A binder for this site on a bacterial relaxase has to cover mixed chemistry. The target presents hydrophobic Leu43 and Tyr49, small polar Thr38, Ser39 and Ser42, and both charges, including Glu10, Arg13 and Arg46. How should a 93-residue helical minibinder meet them? All structures and binding changes described here come from computation, not experiment.

Target sequence: MTYNLIERIENLRKNDKNKSCAAVVRYLRNEKHIKVNTSEFSLFARGTYDPPKSELVLSEADKLVTRWEHEAKYDTERNGSVTA

Starting binder, the first baseline: SDDLSEETKKAMAKEFQKALKKHGIDLIEYAEKNFKNYKDKKELKKAVKKNKKTKKGKKVYEIAKEAFNLDEEEDVDEFLVTTFEQALLAAQN

A model of the two together, with the target as the first chain:
């Protein structure tokens, strides 16, 4: 759910420092062409302020974070494999 | 432009005020005491960077960083500039 995005990102960051709120925002700007900054994203993700703009921001952030979580699960399940 | 709407800036400042109040700090009082005489945004940003070297400024910086999950120093600086500007505007009316 989009209202727990911050917690999900923080959990991902425990094992990959590149997974941050700033990284989500860079993706939204560069790949989805959404004009948003990190403070805005954090504000929207708190769930206490819900302008129309927040719907698209949080939806696209959720898709990205979900993908990162799937990638992390795959890496964890293959933890015993040699990697280059 | 990536300019924030005035309503978004007010909401941002409101949330920061809640976080600061948990530590006995009032956003408007702090902004007036430390930043009321800045001439433009560039000078305010410079003042914010200097202020965070003080004991209370470090505490305010860390509260902002934690409350808004800001991992990069520039994002915290921009957040502080935005919310202090909003606080100074509120203090005038």
């Amino acid at each position: 759910m989009t209202y727990n995005l911050i917690e999900r990102i923080e959990n991902l960051r425990k094992n990959d420092k590149n997974k941050s709120c700033a990284a989500v925002v860079r993706y939204l700007r560069n790949e989805k062409h959404i004009k948003v900054n990190t403070s805005e994203f954090s504000l929207f993700a708190r769930g206490t302020y819900d302008p129309p703009k927040s719907e698209l921001v949080l939806s696209e952030a959720d898709k990205l974070v979900t993908r990162w979580e799937h990638e992390a699960k795959y890496d964890t399940e293959r933890n015993g494999s040699v990697t280059a | 432009s990536d300019d924030l709407s005035e309503e978004t800036k007010k909401a941002m400042a409101k949330e920061f005020q809640k976080a600061l109040k948990k530590h006995g700090i009032d956003l408007i009082e702090y902004a007036e005491k430390n930043f009321k005489n800045y001439k433009d945004k560039k000078e305010l940003k410079k003042a914010v960077k200097k202020n965070k070297k003080t004991k209370k400024g470090k505490k305010v910086y860390e509260i902002a960083k934690e409350a808004f999950n800001l991992d990069e120093e520039e994002d915290v600086d921009e957040f502080l500039v935005t919310t202090f500007e909003q606080a100074l505007l509120a203090a005038q009316n």

Mutations always refer to the binder.

## Trial 1: Asn69Glu/Leu70Met

In a binder loop, Asn69 touches target Ile6 and hydrogen-bonds to Glu10, while Leu70 rests against target Thr38. Predicted binding is reduced. Met70 keeps that contact and Glu69 bonds to target Ser42, but its carboxylate lies near Glu10, suggesting repulsion. Binder Glu15 also loses its salt bridge to target Arg46.

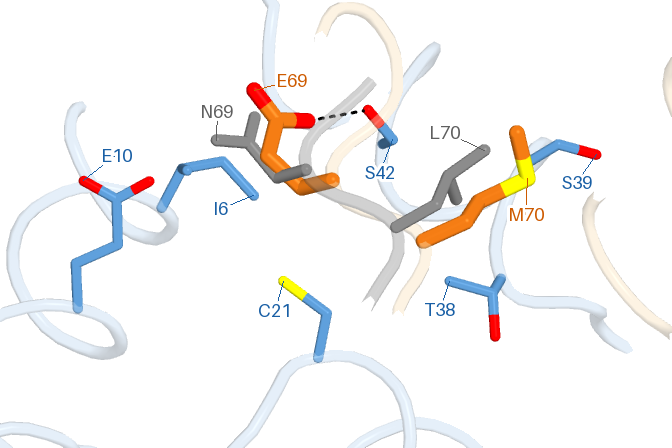
Asn69Glu/Leu70Met near target Ile6, Glu10 and Thr38, with old side chains gray, new ones orange and target residues blue. Dashes in these pictures mark polar contacts in a single prediction; the description keeps to bonds found in a majority of the models.

## Trial 2: Glu15Asp/Phe68Leu

Glu15, in the binder's first helix, pairs with target Arg46 and hydrogen-bonds to Thr48. Phe68, in its fourth, lies against target Ser42 and Leu43. Predicted affinity falls sharply, and no reliable arrangement emerges. Both replacements are smaller, so either may fall short of its partners.

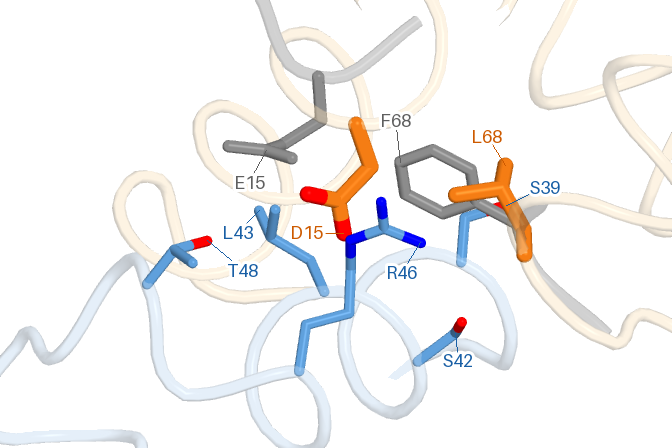
Glu15Asp/Phe68Leu overlaid on the baseline pose, near target Ser42, Leu43 and Arg46.

## Trial 3: Asn69Arg/Asp71Glu

Asn69 hydrogen-bonds to target Glu10, and its loop neighbor Asp71 forms a salt bridge with target Arg13. The modelled interface improves, making this the baseline. Arg69 now forms a salt bridge with Glu10. Glu71 gives up the Arg13 bridge but hydrogen-bonds to the backbone of target Cys21 and Ala22. Complementary charge and longer reach may both contribute.

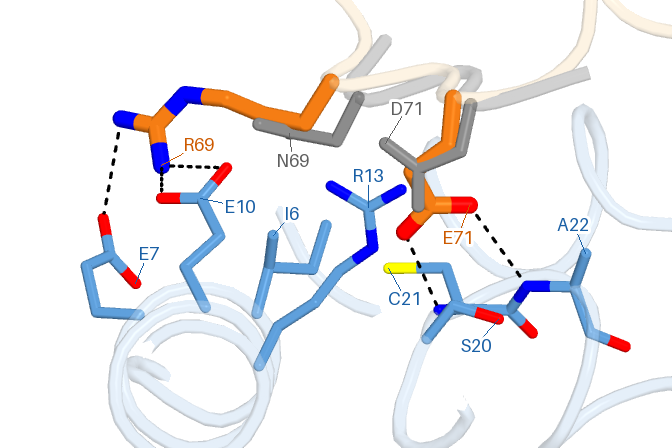
Asn69Arg/Asp71Glu beside target Glu10, Arg13, Cys21 and Ala22.

## Trial 4: Arg69Gln/Leu70Glu

Arg69 pairs with target Glu10, and Leu70 contacts target Thr38. The change is expected to hurt considerably. Gln69 offers Glu10 only a neutral hydrogen bond, and binder Glu71 loses target Ser20 and Cys21. Glu70 gains hydrogen bonds to target Ser39, which apparently cannot compensate.

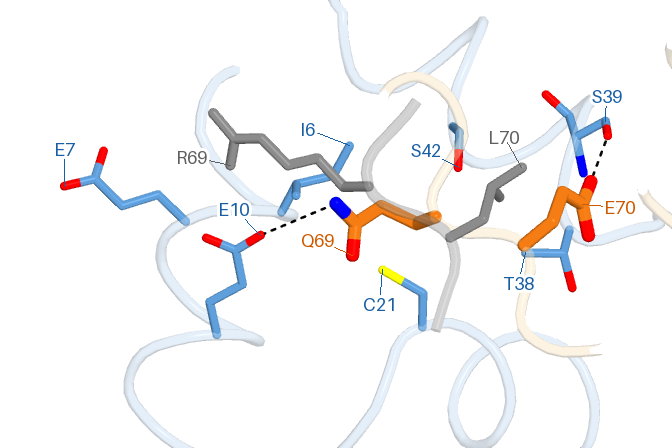
Arg69Gln/Leu70Glu with target Glu10, Thr38 and Ser39.

## Trial 5: Met12Leu/Glu72Asp

Met12, in the first helix, covers target Ser39 and Leu43; loop residue Glu72 touches target Ala22 and pairs with Arg26. Predicted binding is essentially unchanged, so the baseline stays. Leu12 keeps methionine's partners, while Asp72 makes no lasting contact, suggesting that the Arg26 bridge is dispensable.

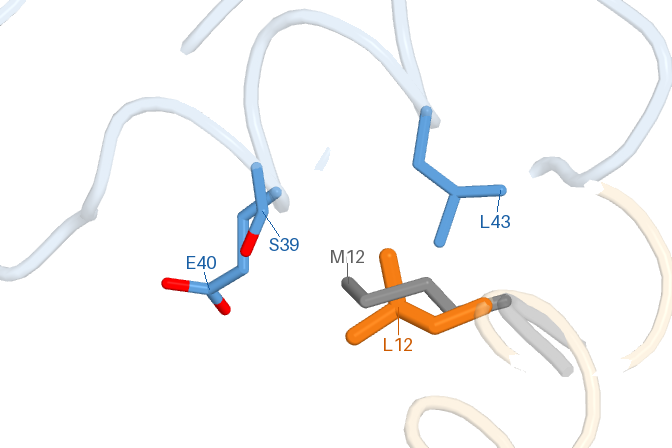
Met12Leu near target Ser39, Glu40 and Leu43.

## Trial 6: Asp3Glu/Glu71Asn

Near the binder's N-terminus, Asp3 pairs with target Lys35, while Glu71 bonds to the target backbone at Cys21 and Ala22. Predicted affinity falls. Glu3 has no stable partner, and Asn71 touches only target Arg13. The shorter, neutral amide seems a poorer match for the backbone, though both losses could matter.

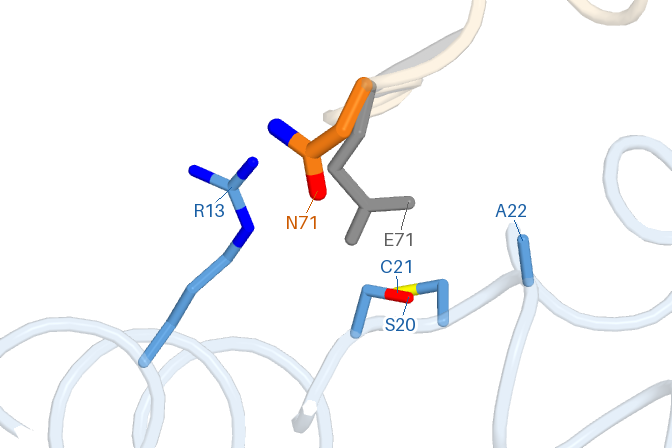
Glu71Asn beside target Arg13, Cys21 and Ala22.

## Trial 7: Glu7Ile/Met12Glu

Glu7, in the first helix, grazes target Tyr49, and Met12 covers target Ser39 and Leu43. The pair is predicted to destabilize the complex severely, leaving its geometry uncertain. A carboxylate beside hydrophobic Leu43 and acidic Glu40 of the target is a plausible cause.

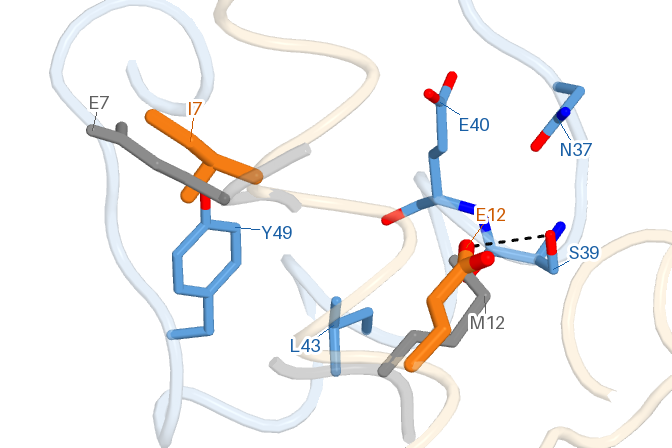
Glu7Ile/Met12Glu with target Glu40, Leu43 and Tyr49.

## Trial 8: Ser5Arg/Met12His

Loop residue Ser5 only brushes target Tyr49, whereas Met12 sits against target Ser39 and Leu43. The modelled interface deteriorates markedly. Arg5 finds no consistent partner, and His12 hydrogen-bonds to Ser39 while touching target Glu40 and Leu43. The contacts alone do not explain the loss; burying a polar ring may be costly.

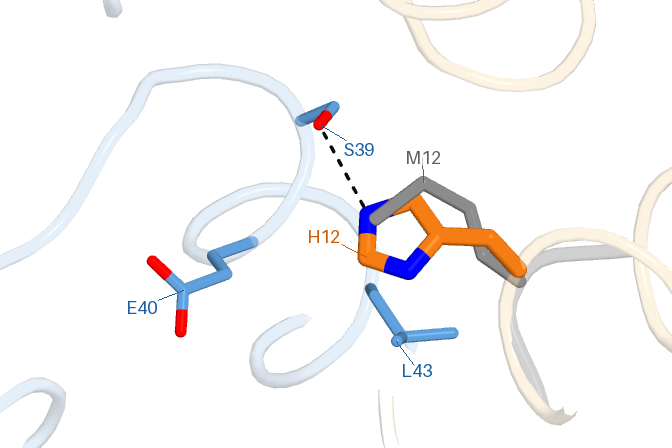
Met12His near target Ser39, Glu40 and Leu43.

## Trial 9: Asp3Tyr/Met12Leu

Asp3 forms a salt bridge with target Lys35, and Met12 contacts target Ser39 and Leu43. Predicted affinity holds roughly steady, and the baseline is retained. Tyr3 lies against target Arg29, Lys35 and Val36, perhaps replacing charge pairing with packing. Leu12 again preserves methionine's contacts, consistent with a preference for nonpolar chains here.

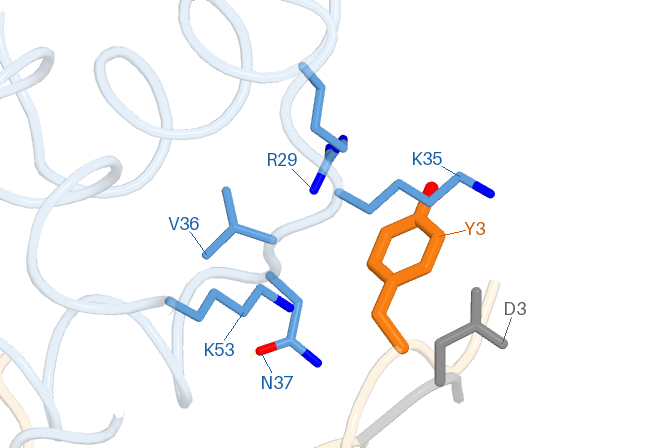
Asp3Tyr beside target Arg29, Lys35 and Val36.

## Trial 10: Thr8Gln/Phe68Tyr

Thr8, in the first helix, both hydrogen-bonds to and leans on target Tyr49. Phe68 contacts target Ser42, Leu43 and Arg46. Predicted binding is greatly reduced, with no dependable placement. Glutamine may disturb the close fit to Tyr49, or the added hydroxyl may crowd the phenylalanine site.

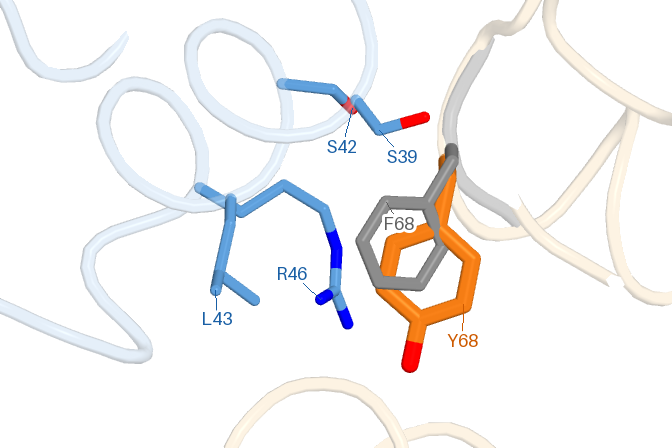
Phe68Tyr with target Ser42, Leu43 and Arg46.

## Trial 11: Glu15Asn/Phe68Lys

Glu15 and Phe68 both meet target Arg46, through charge and packing respectively. Replacing them is expected to hurt badly, and the binder's position becomes uncertain. Asparagine cannot form the salt bridge, and lysine would bring positive charge near Arg46; either could be responsible.

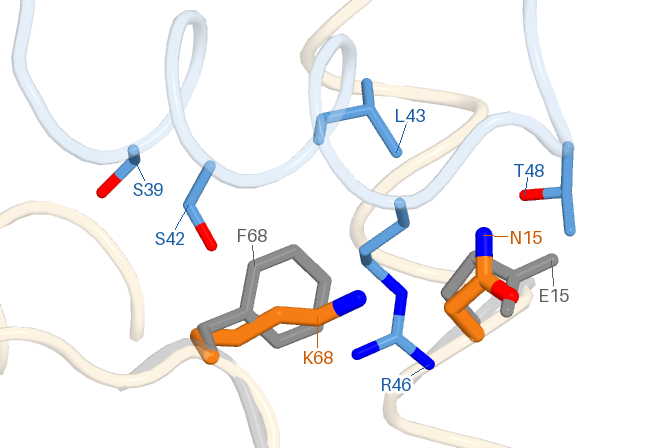
Glu15Asn/Phe68Lys overlaid on the baseline pose, near target Leu43, Arg46 and Thr48.

## Trial 12: Leu70Met/Glu71Phe

Leu70 touches target Thr38, while Glu71 reaches the target backbone at Cys21 and Ala22. Predicted affinity falls steeply, without a trustworthy binding geometry. A phenyl ring cannot reproduce glutamate's hydrogen bonds, although Met70, also present in trial 1, may share the blame.

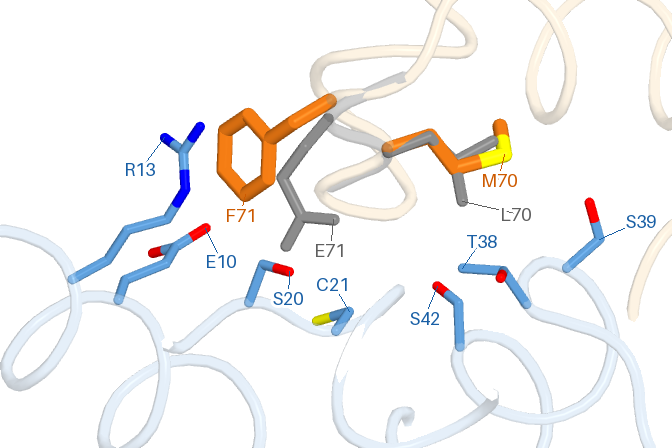
Leu70Met/Glu71Phe overlaid on the baseline pose, near target Arg13, Cys21 and Thr38.

## Trial 13: Ala11Ile/Glu71Leu

Ala11, in the first helix, contacts target Tyr49; Glu71 bonds to the backbone of target Cys21 and Ala22. The modelled interface deteriorates drastically and no longer settles convincingly. Leu71 again removes the hydrogen-bond acceptors, and Ile11 may also be too bulky.

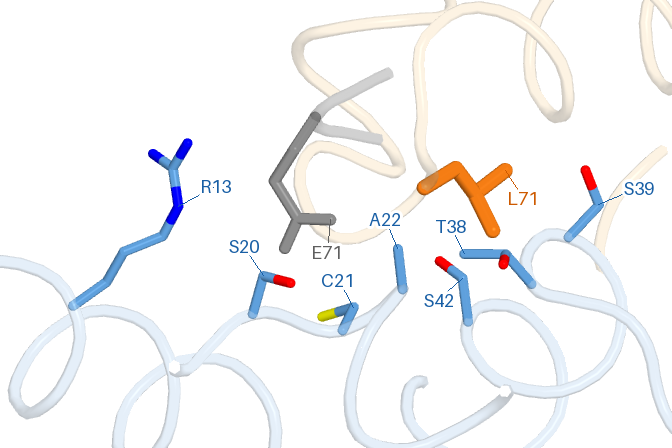
Glu71Leu overlaid on the baseline pose, beside target Arg13, Cys21 and Ala22.

## Trial 14: Glu15Leu/Asp75Val

Glu15 pairs with target Arg46, and Asp75, in the fifth helix, hydrogen-bonds to target Thr38. These mutations are predicted to destabilize the complex strongly, leaving no credible pose. Nonpolar replacements would probably leave both polar partners unsatisfied.

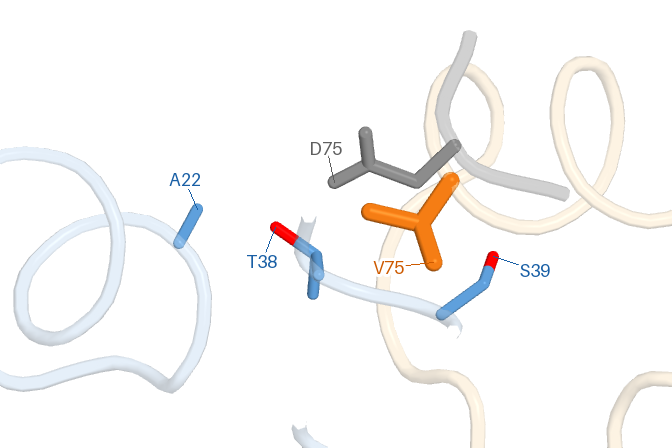
Asp75Val near target Ala22, Thr38 and Ser39.

## Trial 15: Leu4Met/Ala11Thr

Loop residue Leu4 rests on target Glu40, and Ala11 on target Tyr49. The pair is expected to help and becomes the baseline. Met4 keeps the Glu40 contact, while Thr11 touches target Leu43 as well as Tyr49. A modest increase in size may fill that space better, though neither mutation is tested alone.

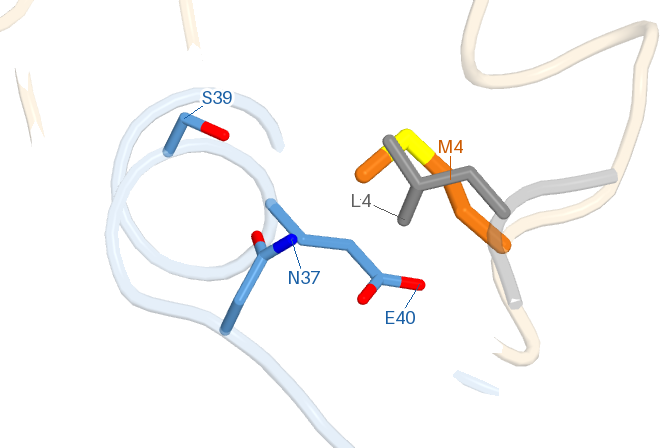
Leu4Met with target Asn37, Ser39 and Glu40.

## Trial 16: Arg69Ser/Glu71Asp

Arg69 pairs with target Glu10, and Glu71 bonds to the backbone of target Cys21 and Ala22. Predicted binding is reduced, so the baseline stands. Ser69 hardly reaches the target, and Asp71 keeps the Cys21 bond but loses Ala22. Both side chains appear too short, and Ser69 also lacks the complementary charge.

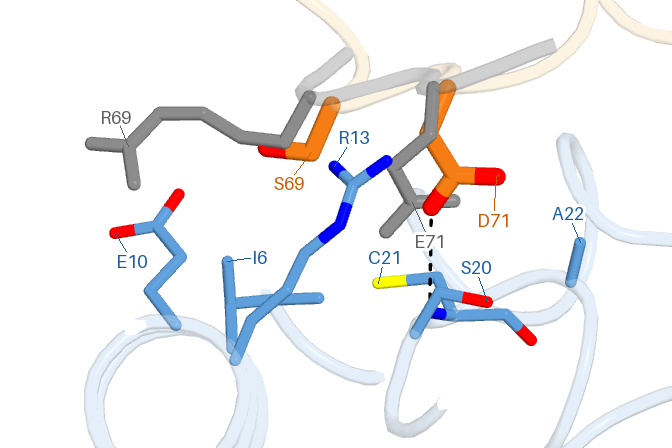
Arg69Ser/Glu71Asp beside target Glu10, Cys21 and Ala22.

## What the target wants

The best design comes from trial 15. It carries Leu4Met/Ala11Thr/Asn69Arg/Asp71Glu and has a confidently modelled interface, with predicted binding improved over the start.

Final binder: SDDMSEETKKTMAKEFQKALKKHGIDLIEYAEKNFKNYKDKKELKKAVKKNKKTKKGKKVYEIAKEAFRLEEEEDVDEFLVTTFEQALLAAQN

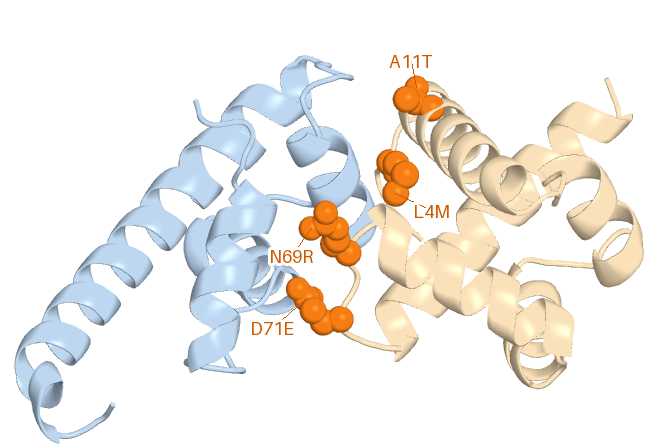
The final complex, with the target pale blue, the binder pale orange and side chains differing from the start as orange spheres.

The predictions favor a long positive side chain at binder position 69, facing target Glu10, and glutamate at 71, reaching the backbone of target Cys21 and Ala22. Around target Leu43, they favor binder Phe68, methionine or leucine at 12, and a modest threonine at 11, here accompanied by Met4. They also support keeping binder Thr8 against target Tyr49, Glu15 against target Arg46, and Leu70 and Asp75 against target Thr38. The salt bridges from binder positions 3 and 72 look negotiable.

The models disfavor an acid at binder position 69, polar residues at 12, short or hydrophobic residues at 71, and the tested replacements of Glu15 and Phe68. Because every trial changes two residues, each individual preference remains an inference.